# Editing a nanobody against a cellobiose-specific IIA component

The target is the cellobiose-specific IIA component of the PTS system from Bacillota.

Target sequence: MDINNFNEDDYSEMLMGMIVNGGEARDNALKAIQAAKKGNFEEADELLKNCDETLLEAHQIQTAMIQSEINGEYIPMMSMMVHAQDILMDAMAIKDMAVEFVELYKRL

Starting nanobody, numbered sequentially along the chain: QLQLVESGGGLVQAGGSLRLSCTASGSSIAMGWFRQGPGKEREFVAVILTGSGSTYYVDSVKGRFTISRDNAKNTLYLQMNSLKSEDTAVYYCAALSPEPRLRLYWGKGTRVTVSS

Co-folded model of the target and the binder:
Amino acid sequence: MDINNFNEDDYSEMLMGMIVNGGEARDNALKAIQAAKKGNFEEADELLKNCDETLLEAHQIQTAMIQSEINGEYIPMMSMMVHAQDILMDAMAIKDMAVEFVELYKRL
Amino acid sequence: QLQLVESGGGLVQAGGSLRLSCTASGSSIAMGWFRQGPGKEREFVAVILTGSGSTYYVDSVKGRFTISRDNAKNTLYLQMNSLKSEDTAVYYCAALSPEPRLRLYWGKGTRVTVSS
Repeated sequence: MDINNFNEDDYSEMLMGMIVNGGEARDNALKAIQAAKKGNFEEADELLKNCDETLLEAHQIQTAMIQSEINGEYIPMMSMMVHAQDILMDAMAIKDMAVEFVELYKRL
Repeated sequence: QLQLVESGGGLVQAGGSLRLSCTASGSSIAMGWFRQGPGKEREFVAVILTGSGSTYYVDSVKGRFTISRDNAKNTLYLQMNSLKSEDTAVYYCAALSPEPRLRLYWGKGTRVTVSS
């Protein structure tokens, strides 16, 4: 993404990327809890690792969007940015809880 | 290059239903719908994640629109119920592909007109 040549298609691409990466991270975190519940701890750890990688990708997209706003490139899809942030924040919270649930199941 | 072909647009009375289809020429990690109404900016409508099947919708269509995908046909659907005049727009199919780098691909659009 070239911040200096930002356009509506680039914004839509970044927005979709945040939604998709956030959603996949959330899904992987929930799957990790289920794997740990069944005693599949290596699978749970791998799913949490994948979740971390996906969240990193979403954070990088979020950072690029913030830099675009600082440079004065406001775009008209603001309501959808709120939804993308909600999905990302949910994924982050669920990942933090999934780490604790996996640790709990390992002690049972 | 990933190609997307929409179909199913048309004229429908308010309160009616319409189903849009979009056939993709290749794989993607997500497919979705955007729309652009008369004199308005393009807005996100809905997305479905290819792997998990998880869906996300803009608030204005929740409960009325359903996004789904037929993996065998590589075809995306948008079932639109309880249509309103404000749903009048050109609807664009979009697909997010990760290779060689993250890119969003677009169809040419299909027009939906909701008469009062």

All structures and binding effects here come from computation, not measurement.

## Round 1: R103→G/L104→Y

Is R103→G/L104→Y worth making in the binder?

Prediction: Probably not; binding is expected to fall sharply.

Binder R103 forms a salt bridge with target E13, while binder L104 rests against target S12, E13 and M16. Both also make backbone hydrogen bonds to that glutamate. The variant has no reliable pose, perhaps because this anchorage is disturbed. The starting design remains the template, the best so far and the base for further edits.

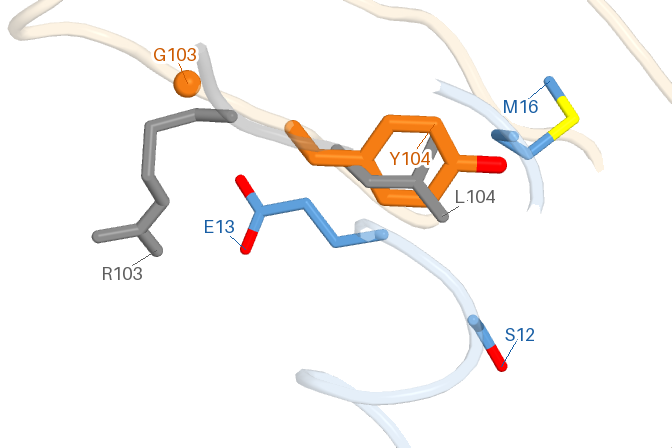
R103→G/L104→Y beside target S12, E13 and M16, with old side chains gray, new ones orange and target residues blue. In every panel, a dashed line is a polar contact in that particular model; the description keeps to bonds found in a majority of the models.

## Round 2: L49→N/L96→V/L104→Y

Is L49→N/L96→V/L104→Y expected to increase affinity?

Prediction: No; a decrease is expected.

Binder L49 lies against target V20, G23 and E24, and binder L96 and L104 both touch target M16. Making these leucines polar, shorter and bulkier, respectively, may loosen their packing, but the variant cannot be placed with confidence. The template stays.

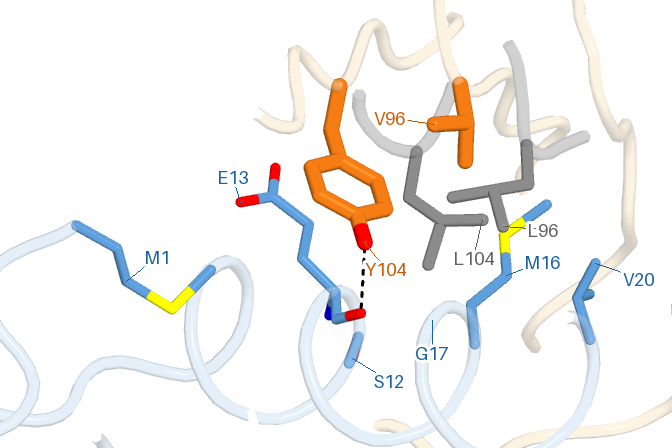
L96→V/L104→Y near target S12, E13, M16 and V20.

## Round 3: S28→A/L49→W/T50→I

What is S28→A/L49→W/T50→I likely to do to binding?

Prediction: Likely diminish it greatly.

Binder S28 and T50 have no steady hold on the target, so suspicion falls on L49→W. Tryptophan may not fit against the target helix at G23, though the combined edits and an uncertain pose leave that unproven. None is kept.

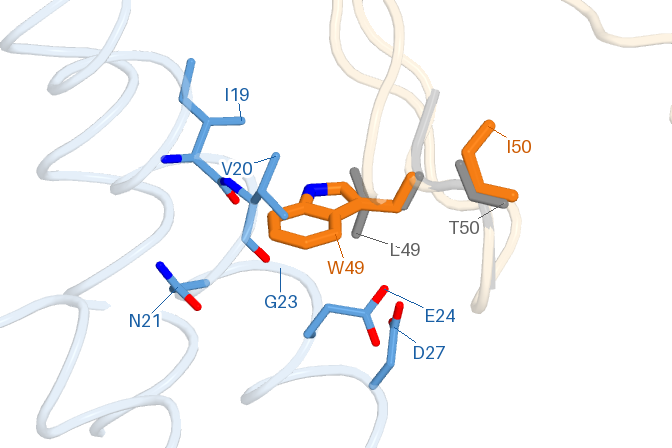
L49→W/T50→I near target V20, G23, E24 and D27.

## Round 4: A30→H/L102→K/L104→A

Say we engineer A30→H/L102→K/L104→A into the binder. Gain, loss, or no real change in binding?

Prediction: Gain.

Binder H30 keeps alanine's contact with target V20 and adds a hydrogen bond to target E24. Where binder L102 only grazes the surface, lysine forms a salt bridge with target E57. Binder A104 still holds target E13 but gives up S12 and M16. The new polar contacts with acidic residues may outweigh the lost packing, though no single edit can take the credit. This becomes the template.

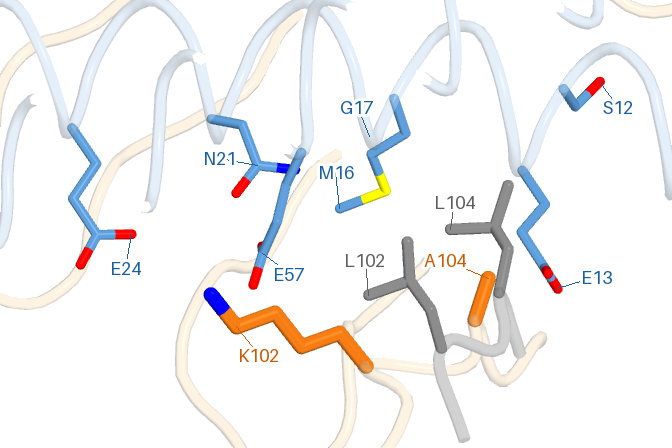
L102→K/L104→A near target S12, E13, M16 and E57.

## Round 5: P98→R/A104→L

What happens to binding if we go with P98→R/A104→L?

Prediction: It improves.

Leucine at binder 104 again reaches target S12 and M16, keeping the backbone hydrogen bond to target E13. Neither proline nor arginine at binder 98 makes steady contact. Restored nonpolar packing is a plausible explanation, although replacing proline could also alter the loop. Both edits enter the template.

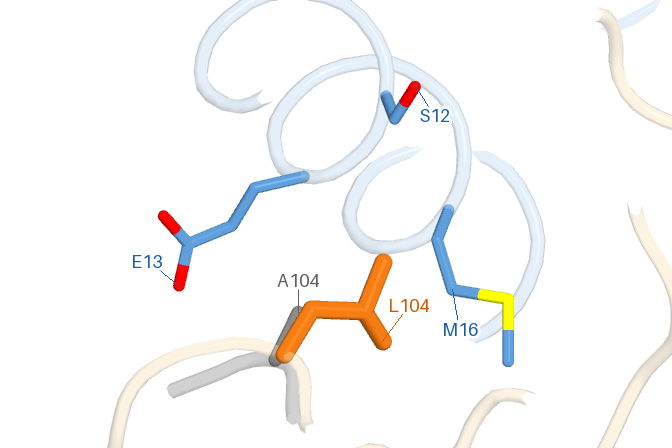
A104→L beside target S12, E13 and M16.

## Round 6: K102→L

Would K102→L be worth making?

Prediction: Not for binding; no change is expected.

In this template, binder K102 only brushes target E13. Leucine instead rests on target I61, while binder R98 picks up a salt bridge with target E57 and a hydrogen bond to target N21. The loop seems to have comparable ways of meeting this patch. The template keeps K102.

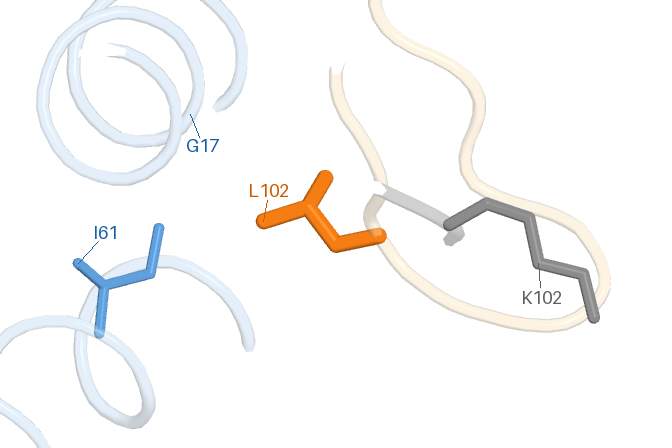
K102→L near target G17 and I61.

## Round 7: H30→I/E99→R

Should we expect H30→I/E99→R to raise affinity?

Prediction: No; a large decrease is expected.

Binder H30 touches target V20 and hydrogen-bonds to target E24, whereas binder E99 has no steady partner. Isoleucine branches close to the backbone and may crowd the surface, but without a dependable pose, neither edit can be singled out. The template is unchanged.

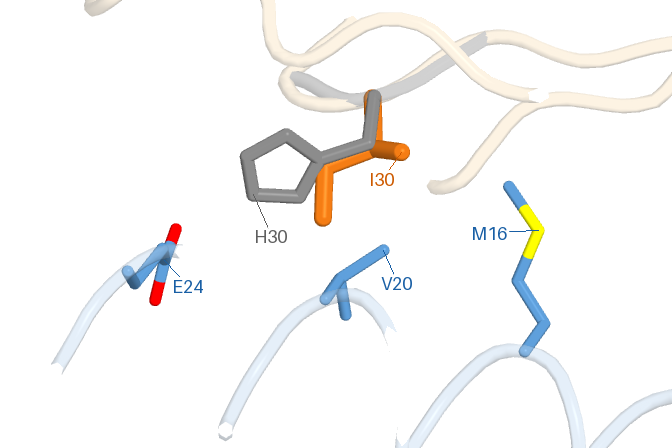
H30→I near target M16, V20 and E24.

## Round 8: H30→S/L49→W/E99→S

How is H30→S/L49→W/E99→S likely to affect binding?

Prediction: It is likely to diminish it severely.

The edits replace the binder histidine that meets target E24 and the leucine covering target V20 and G23. No trustworthy pose emerges. L49→W also appears in round 3, strengthening the suspicion that it is too bulky, though it is not tested alone. The template stands.

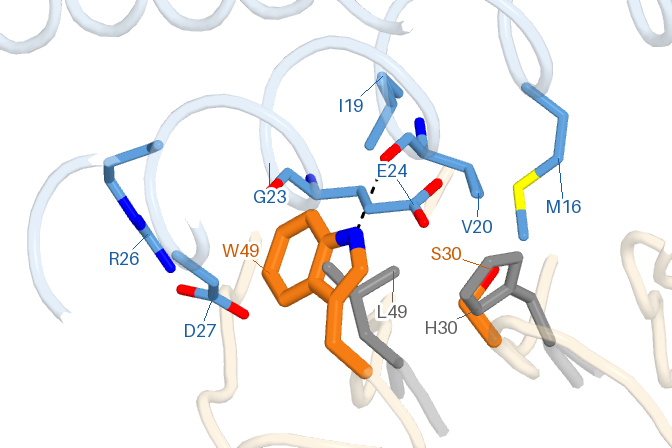
H30→S/L49→W near target V20, G23, E24 and D27.

## Round 9: V47→W

Suppose we build in V47→W. Gain, loss, or no real change in binding?

Prediction: A large loss.

Binder V47 sits against target M16, a compact nonpolar pairing. With tryptophan, the model finds no convincing placement. The large ring probably leaves too little room for the neighboring side chains to settle on the helix. Valine stays in the template.

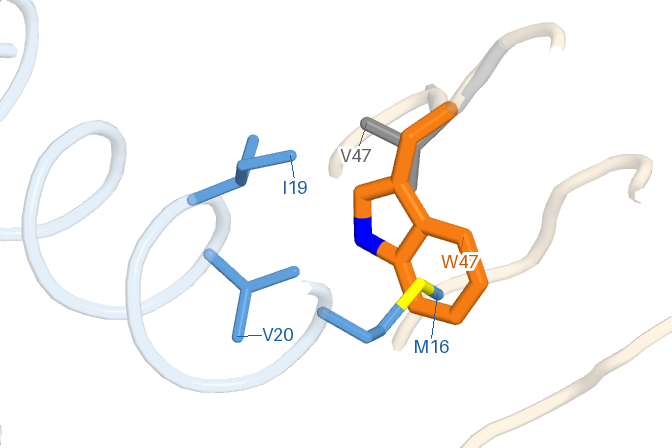
V47→W beside target M16, I19 and V20.

## Round 10: E99→Y/K102→R

What happens to binding with E99→Y/K102→R?

Prediction: Nothing really; it is roughly unchanged.

Binder 99 has no steady contact before or after. Binder R102 trades lysine's glancing touch on target E13 for a salt bridge with target E57 and packing against target I61. The contacts do not explain why this brings no benefit. Neither edit is carried forward.

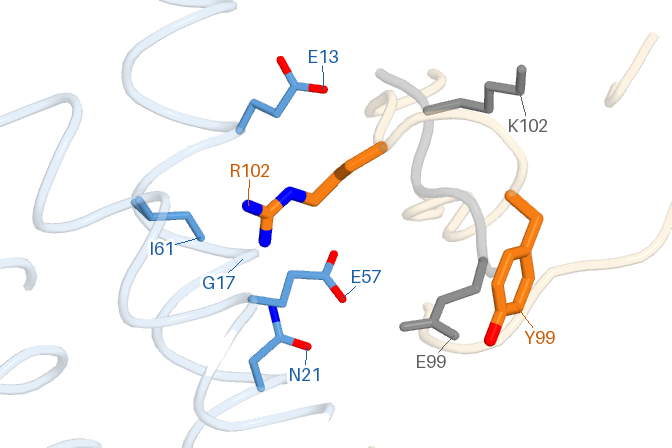
E99→Y/K102→R near target E13, E57 and I61.

## Round 11: L49→Y

Is L49→Y a worthwhile edit?

Prediction: Probably not; binding is predicted to fall steeply.

Binder L49 fits against target V20 and G23, and tyrosine leaves the pose unresolved. Glycine has no side chain, so it can leave a shallow hollow on a helix. This one appears to suit leucine better than a long, rigid aromatic group. The template retains L49.

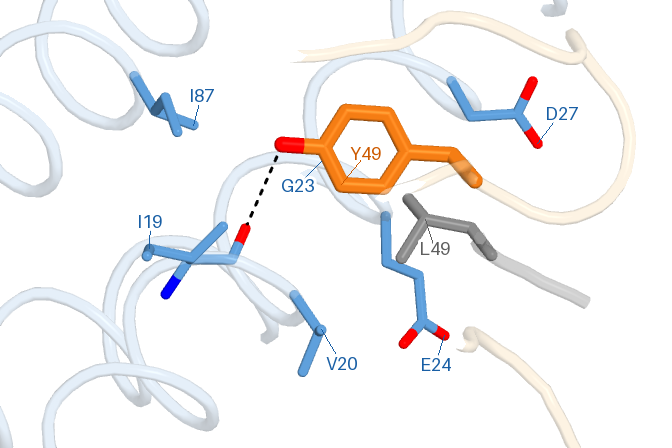
L49→Y near target V20, G23, E24 and D27.

## Round 12: S54→V/R101→P/K102→P

Is S54→V/R101→P/K102→P expected to strengthen binding?

Prediction: No; a major decrease is expected.

Binder S54 hydrogen-bonds to target D27. Binder R101 hydrogen-bonds to target N21 and forms salt bridges with target E24 and E57, while binder K102 makes little contact. The new side chains cannot supply those bonds, and consecutive prolines may distort the loop. The variant's pose is too uncertain to separate these causes, and the template stays.

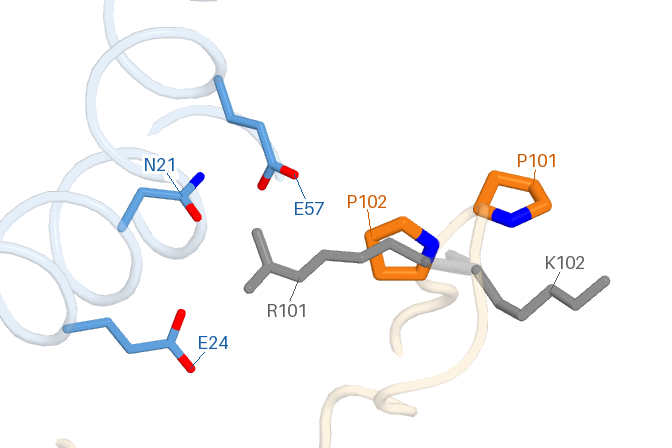
R101→P/K102→P near target N21, E24 and E57.

## Round 13: H30→K/R101→L/L104→V

What is H30→K/R101→L/L104→V likely to do to binding?

Prediction: Likely weaken it a great deal.

Binder K30 replaces histidine's hydrogen bond to target E24 with a salt bridge. However, binder L101 loses arginine's links to target N21, E24 and E57, and binder V104 loses both target S12 and the backbone hydrogen bond to target E13. Together these losses plausibly outweigh the new charge pair. The edits are dropped.

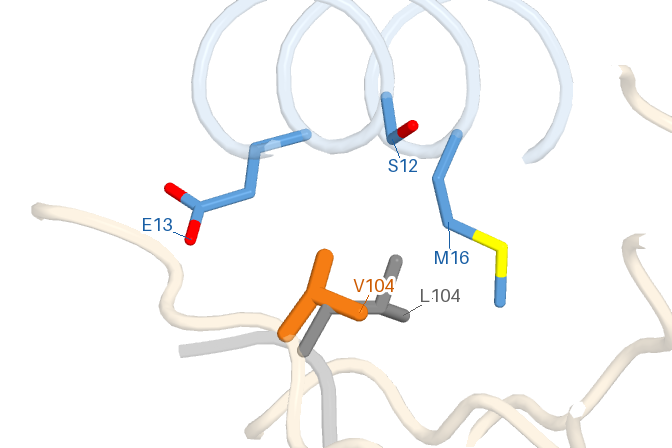
L104→V beside target S12, E13 and M16.

## Round 14: R103→H/L104→H

Say we introduce R103→H/L104→H. Gain, loss, or no real change in binding?

Prediction: No real change.

Binder 103 loses its salt bridge with target E13. Binder H104 leaves target S12 and M16 but hydrogen-bonds to the backbone of target E13. New hydrogen bonds from binder W106 to target E13 and binder Q36 to target E8 may compensate. The template keeps R103 and L104.

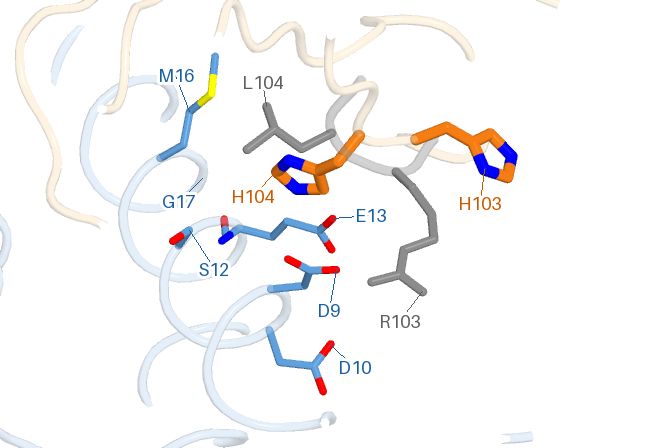
R103→H/L104→H near target S12, E13 and M16.

## Round 15: H30→G

What happens to binding if we choose H30→G?

Prediction: It gets stronger.

Glycine gives up histidine's hydrogen bond to target E24 and only skims target M16 and V20. Yet other binder residues gain packing: I29 on target V20, F44 on target M16 and L49 on target E24. Removing the side chain may let the binder sit more snugly, which can be worth more than a hydrogen bond. This becomes the template.

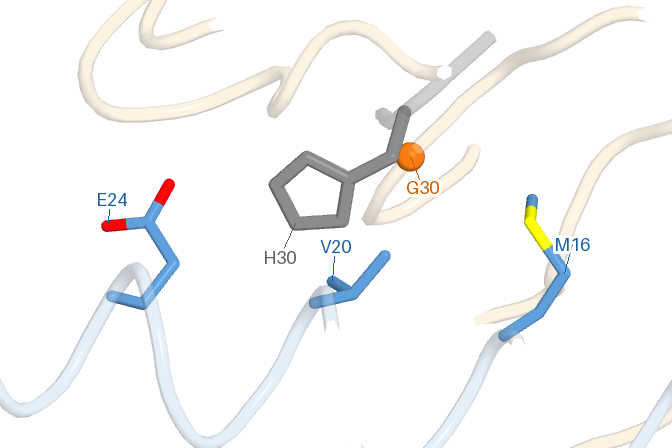
H30→G beside target M16, V20 and E24.

## Round 16: V47→W/L49→A/K102→N

Is V47→W/L49→A/K102→N worth trying?

Prediction: Probably not; a large fall in binding is expected.

Binder W47 keeps target M16 and adds V20, but binder A49 loses leucine's hold on target V20, G23 and E24. Binder N102 swaps this template's salt bridge with target E57 for hydrogen bonds to target N21 and E57. Binder F44 and Y56 also lose some packing. Extra bulk at 47 apparently cannot replace what 49 gives up. The template is retained.

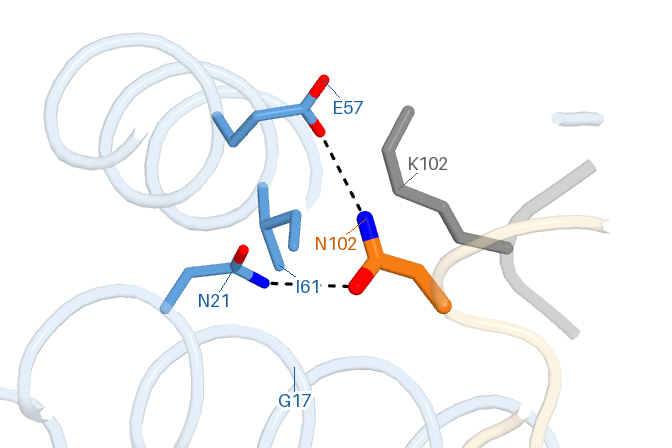
K102→N near target N21, E57 and I61.

## Round 17: I29→M/G30→V

Is I29→M/G30→V expected to increase affinity?

Prediction: No; a steep decrease is expected.

Binder M29 touches target V20 as isoleucine does, and binder V30 meets target M16 and V20 more fully than glycine. Farther away, binder F34 leaves target S12 and gains M77 and M80, while binder R42 loses its backbone hydrogen bond to target E8. The added bulk may tilt the binder out of a better seating. Neither edit is kept.

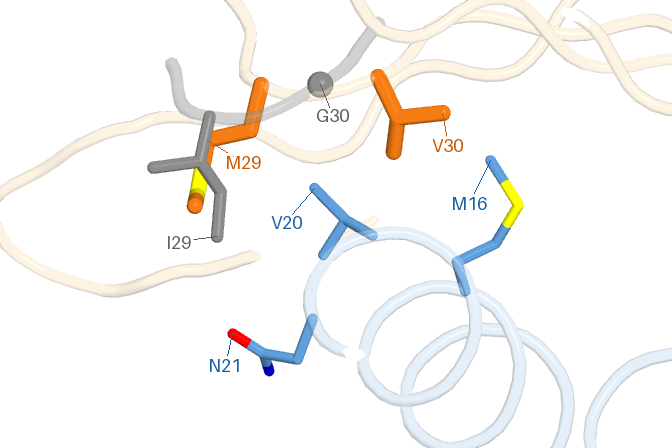
I29→M/G30→V beside target M16, V20 and N21.

## Round 18: L49→D

What is L49→D likely to do to binding?

Prediction: Likely diminish it sharply.

Leucine's packing on target V20, G23 and E24 gives way to a negative charge close to that same glutamate. Binder F44 also loses target M16, and binder L104 loses its backbone hydrogen bond to target E13. Repulsion and lost nonpolar contact probably act together. The template keeps leucine.

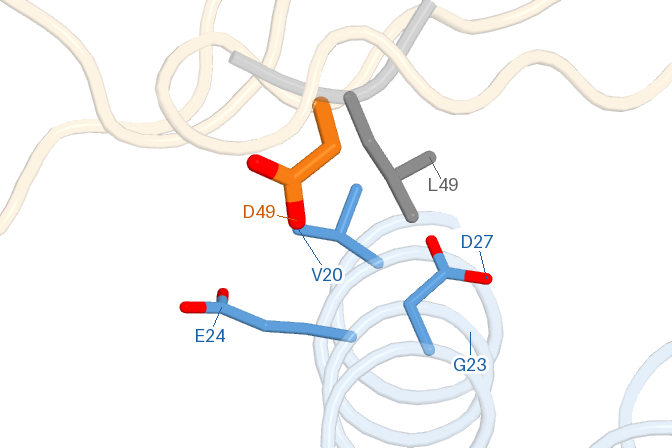
L49→D beside target V20, G23, E24 and D27.

## The final design: A30→G/P98→R/L102→K

The template from round 15 is the best of the series and is predicted to bind far better than the starting design.

Final sequence: QLQLVESGGGLVQAGGSLRLSCTASGSSIGMGWFRQGPGKEREFVAVILTGSGSTYYVDSVKGRFTISRDNAKNTLYLQMNSLKSEDTAVYYCAALSREPRKRLYWGKGTRVTVSS

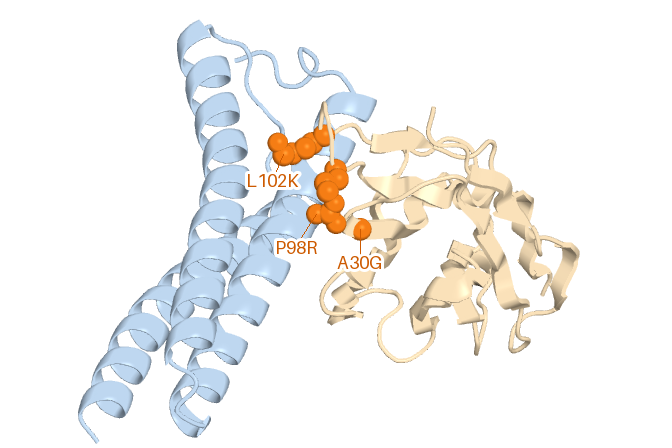
The whole final complex, with the target pale blue, the binder pale orange and the side chains that differ from the start as orange spheres.

## What this target wants from a binder

The predictions favor a close nonpolar fit along the target helix bearing M16, I19, V20 and G23. In the confidently modelled final interface, binder F34, F44 and Y56 supply aromatic packing, and I29, V47, L49, L96 and L104 supply aliphatic packing. Single edits give the clearest guidance: valine over tryptophan at binder 47, leucine over tyrosine or aspartate at 49, and glycine over histidine at 30.

Around this core, the predictions favor positive or hydrogen-bonding partners for the target's acidic residues. Binder R42 meets target E8 and D9, binder R103 meets target E13, binder S52 and S54 meet target D27, and binder K102 meets target E57. Parts of this rim look tolerant: variants with leucine or arginine at binder 102, or histidines at both 103 and 104, fare about as well as their template.

The predictions argue against large rings at binder 47 or 49 and against negative charge beside target E24. With less certainty, because these edits come in groups, they also disfavor branched side chains at binder 30, tyrosine at 104 and replacing R101.